The target is a head to tail adaptor protein, or one domain of it: MANNKSISDELMKKARGFLRITIENDEVINTEITTLIKACRQDLIRNGITSTKAESEEDSLIETAILLYLKAEFGLDNKNYEKYRNSYETLRTELSLTSDYVNEVVKNVE

The starting binder was an antibody Fv: VH: QVQLVESGGGVVQPGRSLRLSCAASGFTFSDYYMHWIRQSPGKGLEWVAIITAGGDYKYYADSVKGRFTISRDNSKNTLYLQMNSLRAEDTAVYYCAKVLIGGGSSGDVFDVWGQGTTVTVSS VL: DIQMTQSPSTLSTSVGDRVTITCRASQSIARFLAWYQQKPGKAPKLLIYKASKLHSGVPSRFSGSGSGTEFTLTISSLQPDDFATYYCQQAVYTPTFGQGTKLEIK

A model of the two together, with the target as the first chain:
């Protein structure tokens, strides 16, 4: 079951704060943020992280991954894209090597 | 400079198998997610499969799941598609494609495509 | 999956014309849309990503706009080299493509 309501007002506030966005009710901005959070979760899952962990709002490392992903991908001209992208990819790799974050049978060769 | 070259297409009967190869050059192949995308008159451009940069994770379109296997050999800079139990609807030009930004961006867009290899499945 | 619908399917036009091609997504994809150009017998060529960002080497007469579910590709002054088929692609989830818009000589 997809977590259709998995993006809380609290996470949205953190995301806007991290992106230094003060406007709370801009539908275009909020849609970009929610779309990117969902895309980040999918990227974590396709790298072996369980959907339960990827969709967590309580796990601090998953939250950090989401915020780094947003910093890299939000907007058009991100001067620090490479920095945030590299940090995200490093964290994603560490999570994918940590047993708490991956499925029991890690090699999905379907 | 950056180049992808597909091979292995041909004409086969339904139920048979083919193996496609994609030779990569001009970039650090092991840094990039790779995709197979096919094109047919009936369905246009259709995504087929993705493999992560290290080769550990693979995903497929529902239409090919269980029949096709994507793989890569990073030491040979080569991407593969093993196609089993071929059906008439698998008839298409098959492209391998490189993502613009390697590590699994939300913008999986394809800056380099091979020339394509034609697979025809007919009885 | 997200359905991508292009309009028109075919557009007859002349060198020098301003051309607009539309792409609609079945649900919001924010700005994560790409445009490709394809000529007969050739693979698609990336033109634009993130709805409006020109890929390296693409002429400035190409531009893109849109967000959410509605997107446009504009060619400001059509050149002979621009007669081709154009595809949009959503880049947020499992990739899906529009059915194409063929740009023909009038």
């Amino acid at each position: 079951m997809a977590n259709n309501k998995s993006i809380s007002d609290e996470l949205m506030k953190k995301a806007r704060g991290f992106l230094r966005i003060t406007i709370e009710n801009d539908e275009v901005i909020n849609t970009e943020i929610t779309t990117l959070i969902k895309a980040c979760r999918q990227d974590l899952i396709r790298n072996g992280i369980t959907s339960t962990k990827a969709e967590s709002e309580e796990d601090s490392l998953i939250e950090t991954a989401i915020l780094l992903y947003l910093k890299a991908e939000f907007g058009l001209d991100n001067k620090n894209y490479e920095k945030y992208r590299n940090s995200y990819e490093t964290l994603r790799t560490e999570l994918s090597l940590t047993s708490d974050y991956v499925n029991e049978v890690v090699k999905n060769v379907e | 400079q950056v180049q992808l070259v597909e091979s292995g297409g041909g004409v086969v009967q339904p139920g048979r198998s083919l193996r496609l190869s994609c030779a990569a050059s001009g970039f650090t192949f092991s840094d990039y997610y790779m995709h197979w995308i096919r094109q047919s008159p009936g369905k246009g451009l259709e995504w087929v499969a993705i493999i992560t940069a290290g080769g550990d994770y693979k995903y497929y379109a529902d239409s090919v799941k269980g029949r096709f296997t994507i793989s890569r050999d990073n030491s040979k800079n080569t991407l593969y598609l093993q196609m089993n139990s071929l059906r008439a609807e698998d008839t298409a030009v098959y492209y391998c494609a490189k993502v613009l930004i390697g590590g699994g961006s939300s913008g999986d867009v394809f800056d380099v495509w091979g020339q394509g290899t034609t697979v025809t499945v007919s009885s | 999956d997200i359905q991508m619908t292009q309009s028109p399917s075919t557009l007859s036009t002349s060198v020098g014309d301003r051309v607009t091609i539309t792409c609609r997504a079945s649900q919001s994809i924010a700005r994560f849309l790409a445009w490709y150009q394809q000529k007969p017998g050739k693979a698609p060529k990336l033109l634009i990503y993130k709805a409006s960002k020109l890929h390296s080497g693409v002429p400035s007469r190409f531009s893109g706009s849109g967000s959410g579910t509605e997107f446009t590709l504009t060619i400001s002054s059509l050149q002979p080299d621009d007669f081709a088929t154009y595809y949009c692609q959503q880049a947020v989830y499992t990739p899906t493509f529009g059915q194409g818009t063929k740009l023909e000589i009038k």

The site was largely helical. At the start, VH gathered around target Arg46 and Asn47 and reached Tyr69, Tyr81, Arg85 and Arg92 with its CDR-H3 loop. VL covered target Glu32, Thr35 and Leu36 and the stretch from Glu73 to Leu76.

Binder residues are marked VH or VL, unmarked residues belong to the target, and numbering is sequential along each chain. All structures and changes in binding here were predicted, not measured. Each trial modified the best design so far, called the reference.

## Trial 1: VL position 50

VL Lys50Leu was expected to reduce affinity greatly. The lysine had formed a salt bridge with Glu73, hydrogen-bonded to its backbone and rested against Leu76. Leucine's side chain can make neither polar contact, which may explain why the variant could not be placed reliably.

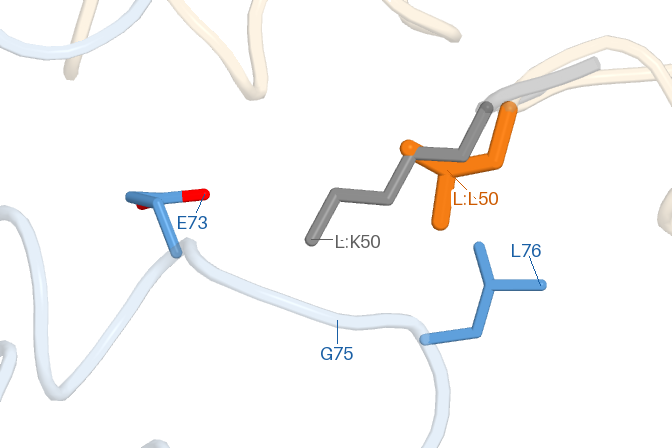
VL Lys50Leu, with the old side chain gray, the new one orange, and target Glu73, Gly75 and Leu76 blue. Only one of the repeated predictions is pictured each time, with dashes for its possible hydrogen bonds; the discussion ignores those that don't recur across predictions.

## Trial 2: CDR-H1, H2 and L3

VH Tyr33Asp and Gly55Arg with VL Ala91Ser and Tyr93Phe came out ahead in the prediction and became the reference. VH Asp33 traded tyrosine's packing on Arg46 and hydrogen bond to Asn47 for a salt bridge with Arg46. VH Arg55 reached Leu97, and VL Phe93 lay against Thr35, Lys38 and Ala39, where tyrosine had only grazed Lys38. VL Ser91 made no lasting contact. Charge pairing and nonpolar packing plausibly helped, but neither was tested separately.

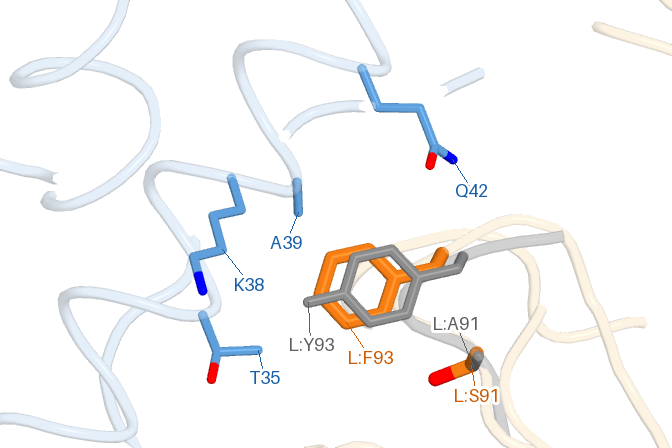
VL Tyr93Phe and Ala91Ser with target Thr35, Lys38, Ala39 and Gln42.

## Trial 3: CDR-H2, H3 and L3

VH Tyr59Ser, Gly103Arg and Ser106Tyr with VL Val92Met were computed to be highly unfavorable. VH Tyr59 had contacted Arg46, VH Ser106 had hydrogen-bonded to Glu73, and VL Val92 had touched Thr35. No dependable structure emerged, so lost aromatic packing and crowding by three larger residues are only possible causes.

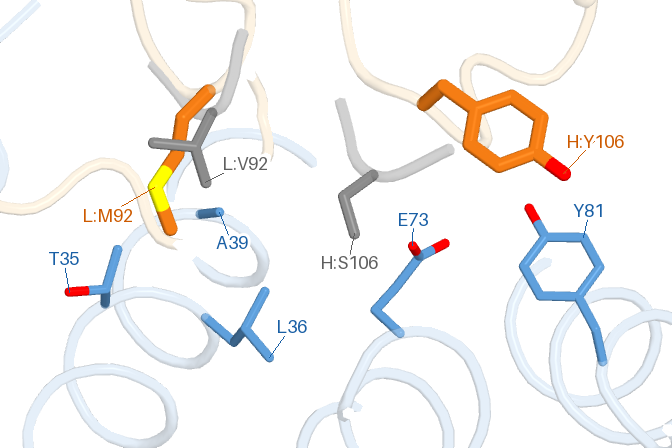
VL Val92Met and VH Ser106Tyr with target Thr35, Leu36, Ala39, Glu73 and Tyr81.

## Trial 4: VL position 27

VL Gln27Tyr left predicted binding essentially unchanged and was not kept. Neither side chain engaged the target, and a lost contact between VL Ala30 and Thr31 had no evident cost.

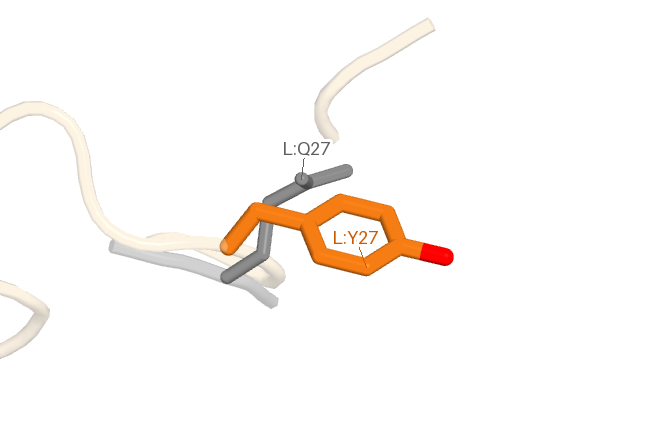
VL Gln27Tyr, with no target residue near enough to draw.

## Trial 5: VH position 106 and the VL loops

VH Ser106Gly with VL Arg31His, Ser52Asp and Phe93Ile made binding far less likely, by the model. The variant's placement was uncertain. It gave up the VH serine's hydrogen bond to Glu73, the VL arginine's salt bridge to Glu32 and the ring beside Lys38, and any of these losses could have mattered.

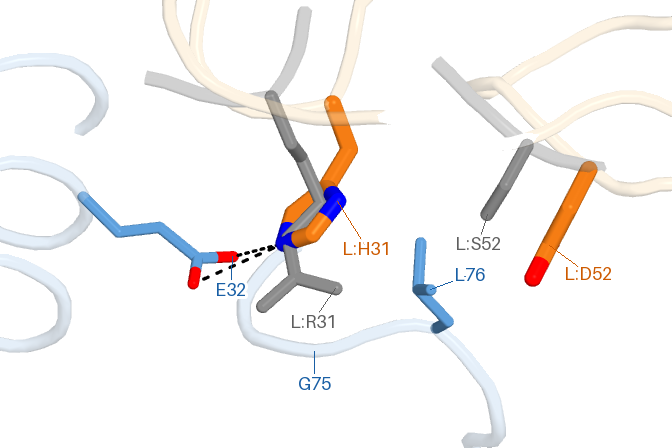
VL Arg31His and Ser52Asp with target Glu32, Gly75 and Leu76.

## Trial 6: CDR-H2, H3, L1 and L2

VH Arg55Gly and Gly102Ala with VL Ala30Val and His55Gln were expected to give a weaker binder. The Fv shifted: VH Gly55 could not reach Leu97, VL Val30 kept Glu32 and Thr35 but lost Thr31, and VL Phe32 came away from Glu32 and Thr35. The other two new residues made no steady contact. Reduced packing may have outweighed polar gains, including a salt bridge from VL Lys50 to Glu73.

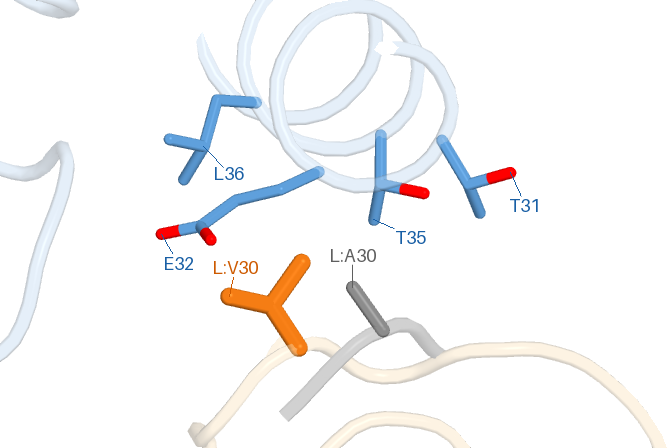
VL Ala30Val with target Thr31, Glu32, Thr35 and Leu36.

## Trial 7: Isoleucines and arginines

VH Arg55Ile and Gly104Arg with VL Phe32Ile and Lys50Arg came out far behind in the prediction. VL Phe32 had covered Glu32, Thr35 and Leu36, while VL Lys50 had bonded to the backbone of Glu73 and Gly75. Their replacements preserved hydrophobicity and charge, respectively, but changed shape. Without a trustworthy complex, the cause remained open.

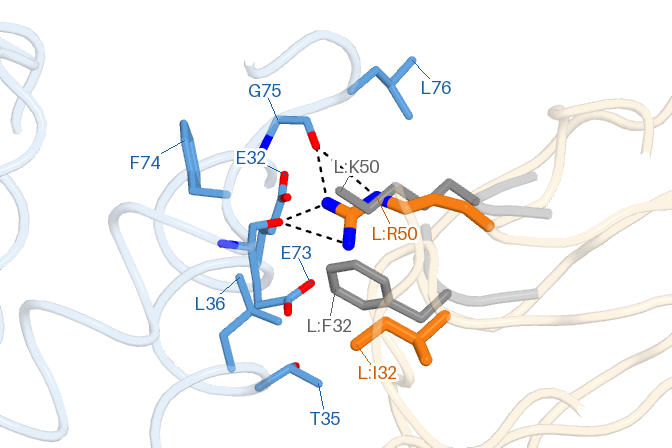
VL Lys50Arg and Phe32Ile with target Glu32, Thr35, Leu36 and Glu73 through Leu76.

## Trial 8: CDR-H2, H3 and L1

VH Thr52Ser, Gly102Asp and Asp108Glu with VL Ser28Arg were expected to reduce affinity sharply. VH Thr52 had touched Asn47 and VH Asp108 had paired with Arg46, while the other two positions were peripheral. Glutamate's extra length might have disturbed that salt bridge, though the structure was too uncertain to tell.

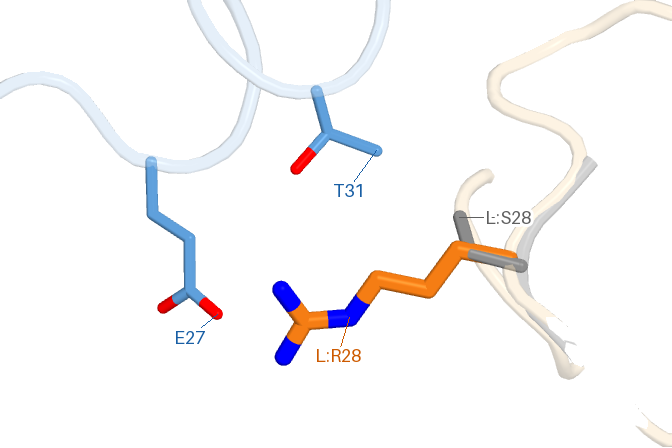
VL Ser28Arg, overlaid on the reference pose, with target Glu27 and Thr31.

## Trial 9: Three VH glycines and VL position 94

VH Gly102Val, Gly103Tyr and Gly104Lys with VL Thr94Asn were computed to be unfavorable. VH Tyr103 settled against Tyr81 and Glu82 and bonded to Tyr81 through its backbone, while the other new residues only skimmed the target. VH Ser106 lost its bond to Glu73, and VL lost some packing on Thr31 and Glu32. Removing the glycines may have restricted the loop's shape.

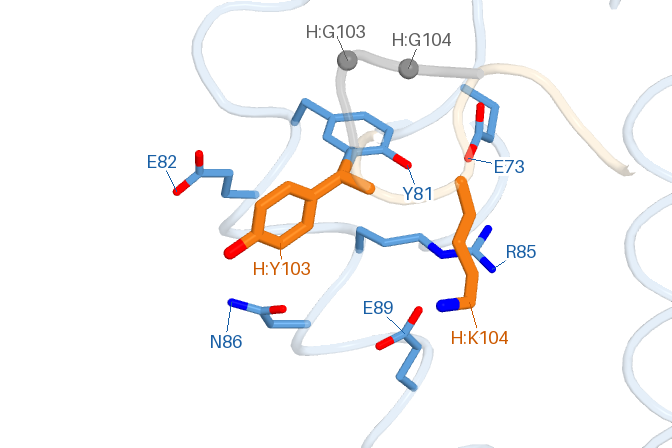
VH Gly103Tyr and Gly104Lys near target Glu73, Tyr81, Glu82 and Arg85, with the old binder overlaid on the new pose.

## Trial 10: CDR-H1, H2, L1 and L2

With VH Asp33Tyr and Tyr59Asn plus VL Ala30Pro and Lys50Leu, the Fv was less likely to bind, by the model. In a shifted pose, VH Tyr33 touched Arg46 and Asn47 again but offered no salt bridge. VH Asn59 and VL Leu50 disengaged, and VL Pro30 lost Thr31. A poorer hold on Arg46 and the Glu73 region is a plausible explanation.

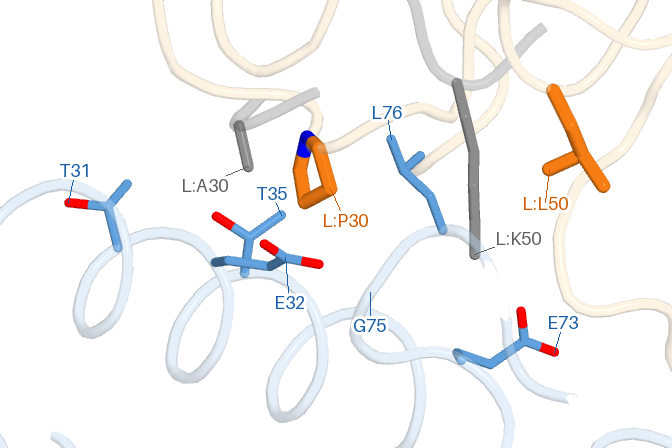
VL Ala30Pro and Lys50Leu with target Thr31, Glu32, Thr35, Glu73, Gly75 and Leu76.

## Trial 11: VH 33 and 55, VL 31 and 93

VH Asp33Phe and Arg55Tyr with VL Arg31Ser and Phe93Ala were expected to make a much weaker binder. No reliable pose was found, perhaps because the set removed salt bridges to both Arg46 and Glu32, along with the ring covering Thr35, Lys38 and Ala39.

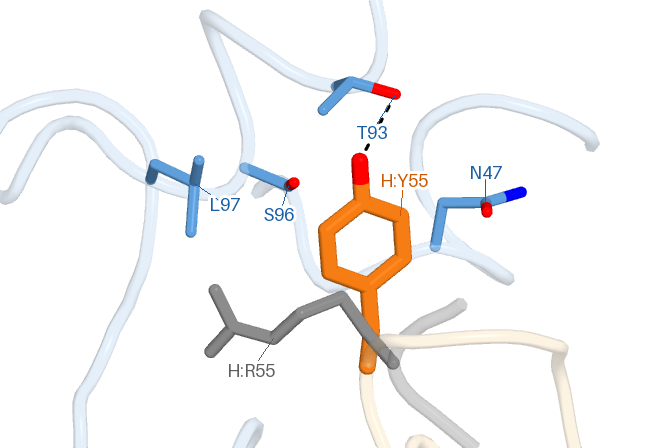
VH Arg55Tyr with target Asn47, Thr93, Ser96 and Leu97.

## Trial 12: CDR-H2 and VL position 94

VH Ile50Val, Gly54Lys and Asp56Gly with VL Thr94Asn were computed to be favorable, giving a new reference. All four made only glancing contacts: VH Val50 with Arg46, where isoleucine had packed, VH Lys54 with Asn47 and Thr93, VH Gly56 with Asn108, and VL Asn94 with Gln42 and Arg46.

The Fv moved, bringing VH Thr52 onto Arg46 and VL Ser28 into a hydrogen bond with Thr35, while VH Arg55 lost its packing on Leu97 and VH Ser106 its bond to Glu73. The benefit may have come from this repositioning, since the new side chains' own contacts did not explain it.

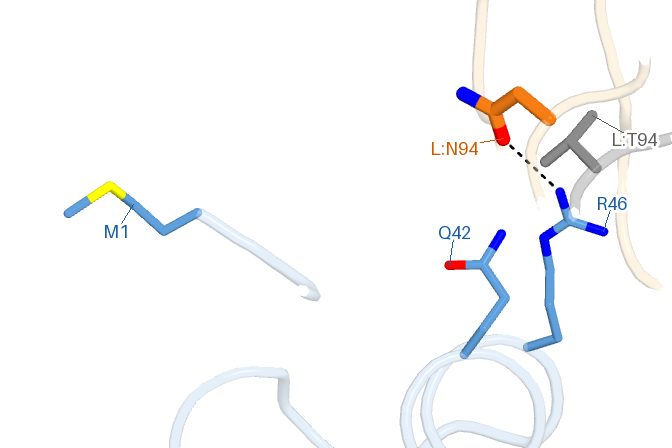
VL Thr94Asn with target Met1, Gln42 and Arg46.

## Trial 13: VH 59, 104 and 105, VL 32

VH Tyr59Asn, Gly104Asp and Ser105Asn with VL Phe32Leu fell far behind in the prediction. VH Tyr59 had lain against Ile45 and Arg46, and the backbone of VH Gly104 had bonded to Arg85. The other two had touched only lightly. Losing the tyrosine ring or glycine's flexibility could have hurt, but the complex was too ill-defined to say.

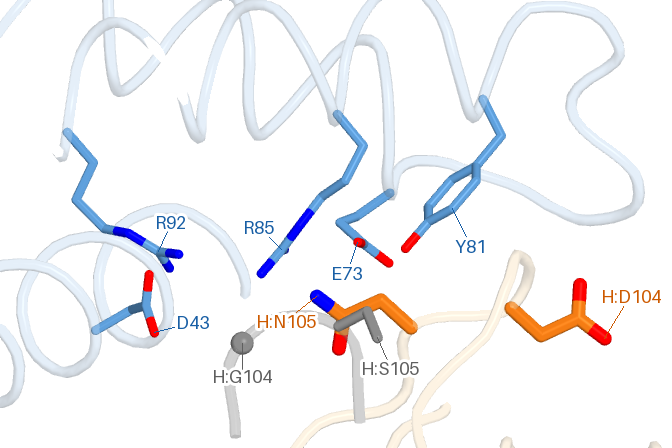
VH Ser105Asn and Gly104Asp with target Asp43, Glu73, Tyr81, Arg85 and Arg92.

## Trial 14: VH position 57

VH Tyr57Glu was expected to reduce affinity. Tyrosine had rested on Gly48 and Asn103, whereas glutamate found no steady partner, even with Arg46 nearby. New VL contacts with Gln42 and Thr35 did not compensate. This spot appeared to suit a broad ring better than a negative charge.

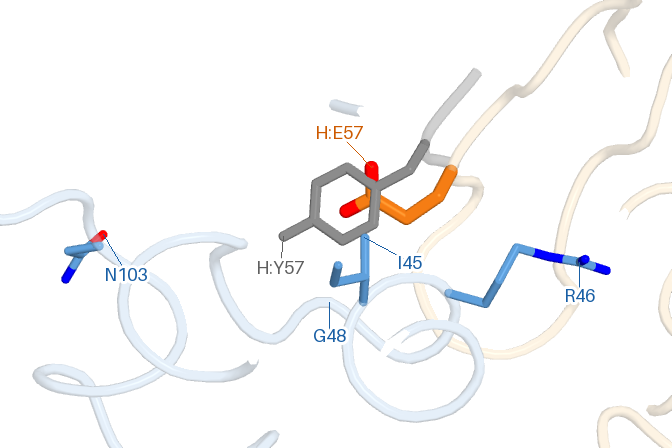
VH Tyr57Glu with target Ile45, Arg46, Gly48 and Asn103.

## Trial 15: VH position 107

VH Gly107Ile was expected to enhance affinity and was carried forward. Glycine had made no steady contact, and isoleucine only brushed Tyr69. Elsewhere, the backbones of VH Gly104 and VH Ser106 gained hydrogen bonds to Asn47 and Asp43, respectively, and VH Asp33 regained its salt bridge with Arg46. The branched side chain probably acted indirectly, by settling the loop into a better-fitting shape.

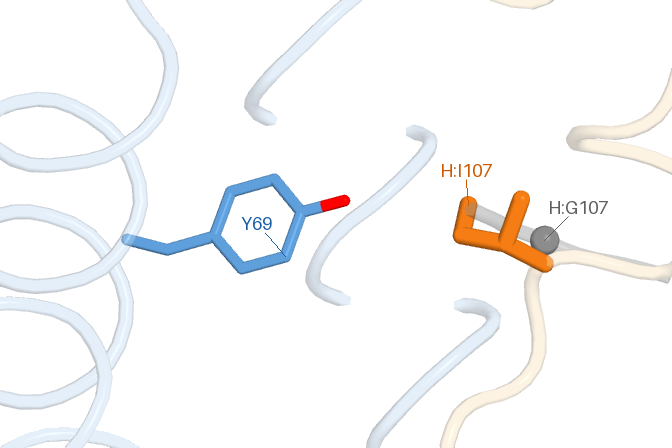
VH Gly107Ile with target Tyr69.

## Trial 16: CDR-H2 and L3

VH Arg55Gly and Tyr57Ser with VL Ser91Ala and Val92Leu were computed to be strongly unfavorable. VH Ser57 lacked tyrosine's packing on Asn47 and Gly48, and VH Gly55 lost faint contacts with Ser96 and Leu97. VH Val50 also slipped off Arg46, and VH Tyr59 lost its bond to the Ile45 backbone. VL Leu92 still met Ala39 and VL position 91 stayed out of contact, so the VH substitutions seem the likelier cause.

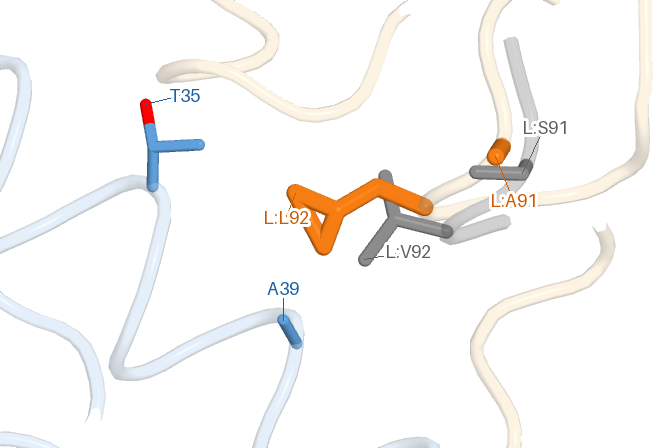
VL Val92Leu and Ser91Ala with target Thr35 and Ala39.

## Trial 17: VL position 93

VL Phe93Ile alone made the Fv much less likely to bind, by the model. Phenylalanine had leaned on Lys38, while isoleucine held no contact. Both are hydrophobic, so the ring's reach and flat face were probably what counted.

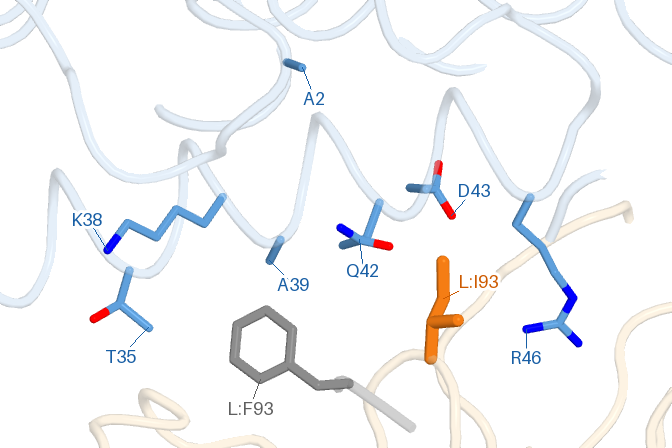
VL Phe93Ile with target residues including Thr35, Lys38, Ala39 and Gln42.

## The final design

The best design came from trial 15: VH: QVQLVESGGGVVQPGRSLRLSCAASGFTFSDYDMHWIRQSPGKGLEWVAVITAKRGYKYYADSVKGRFTISRDNSKNTLYLQMNSLRAEDTAVYYCAKVLIGGGSSIDVFDVWGQGTTVTVSS VL: DIQMTQSPSTLSTSVGDRVTITCRASQSIARFLAWYQQKPGKAPKLLIYKASKLHSGVPSRFSGSGSGTEFTLTISSLQPDDFATYYCQQSVFNPTFGQGTKLEIK

It carried VH Tyr33Asp, Ile50Val, Gly54Lys, Gly55Arg, Asp56Gly and Gly107Ile, plus VL Ala91Ser, Tyr93Phe and Thr94Asn. It was expected to be a far stronger binder than the start, and its interface was modelled with confidence.

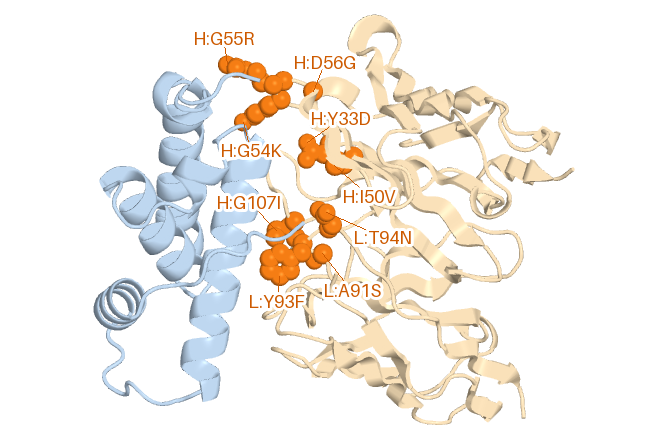
The final complex, with the target pale blue, the binder pale orange and the substituted side chains as orange spheres.

## What this target wants

The predictions favored surrounding Arg46 with short acidic side chains at VH 33 and 108 and packing from VH Val50 and Tyr59. Nearby, they favored a CDR-H3 whose backbone bonded to Asp43, Asn47 and Arg92, with small residues at VH 102 to 106 and isoleucine at VH 107. Across the site, VL Arg31 paired with Glu32, VL Ser28 bonded to Thr35, and the nonpolar VL Phe32, Val92 and Phe93 met Leu36, Ala39 and Lys38.

Single substitutions gave the clearest predicted preferences: keep the rings at VH 57 and VL 93, choose isoleucine over glycine at VH 107, and avoid leucine at VL 50, although the lysine there had no steady contact in the final pose. Grouped substitutions argued more tentatively against removing the salt bridges, shrinking VH Tyr59 or adding bulk at VH 102 to 104. VH Lys54 ended up near the like-charged Arg92, so it should not be assumed helpful simply because it arrived in a favorable set.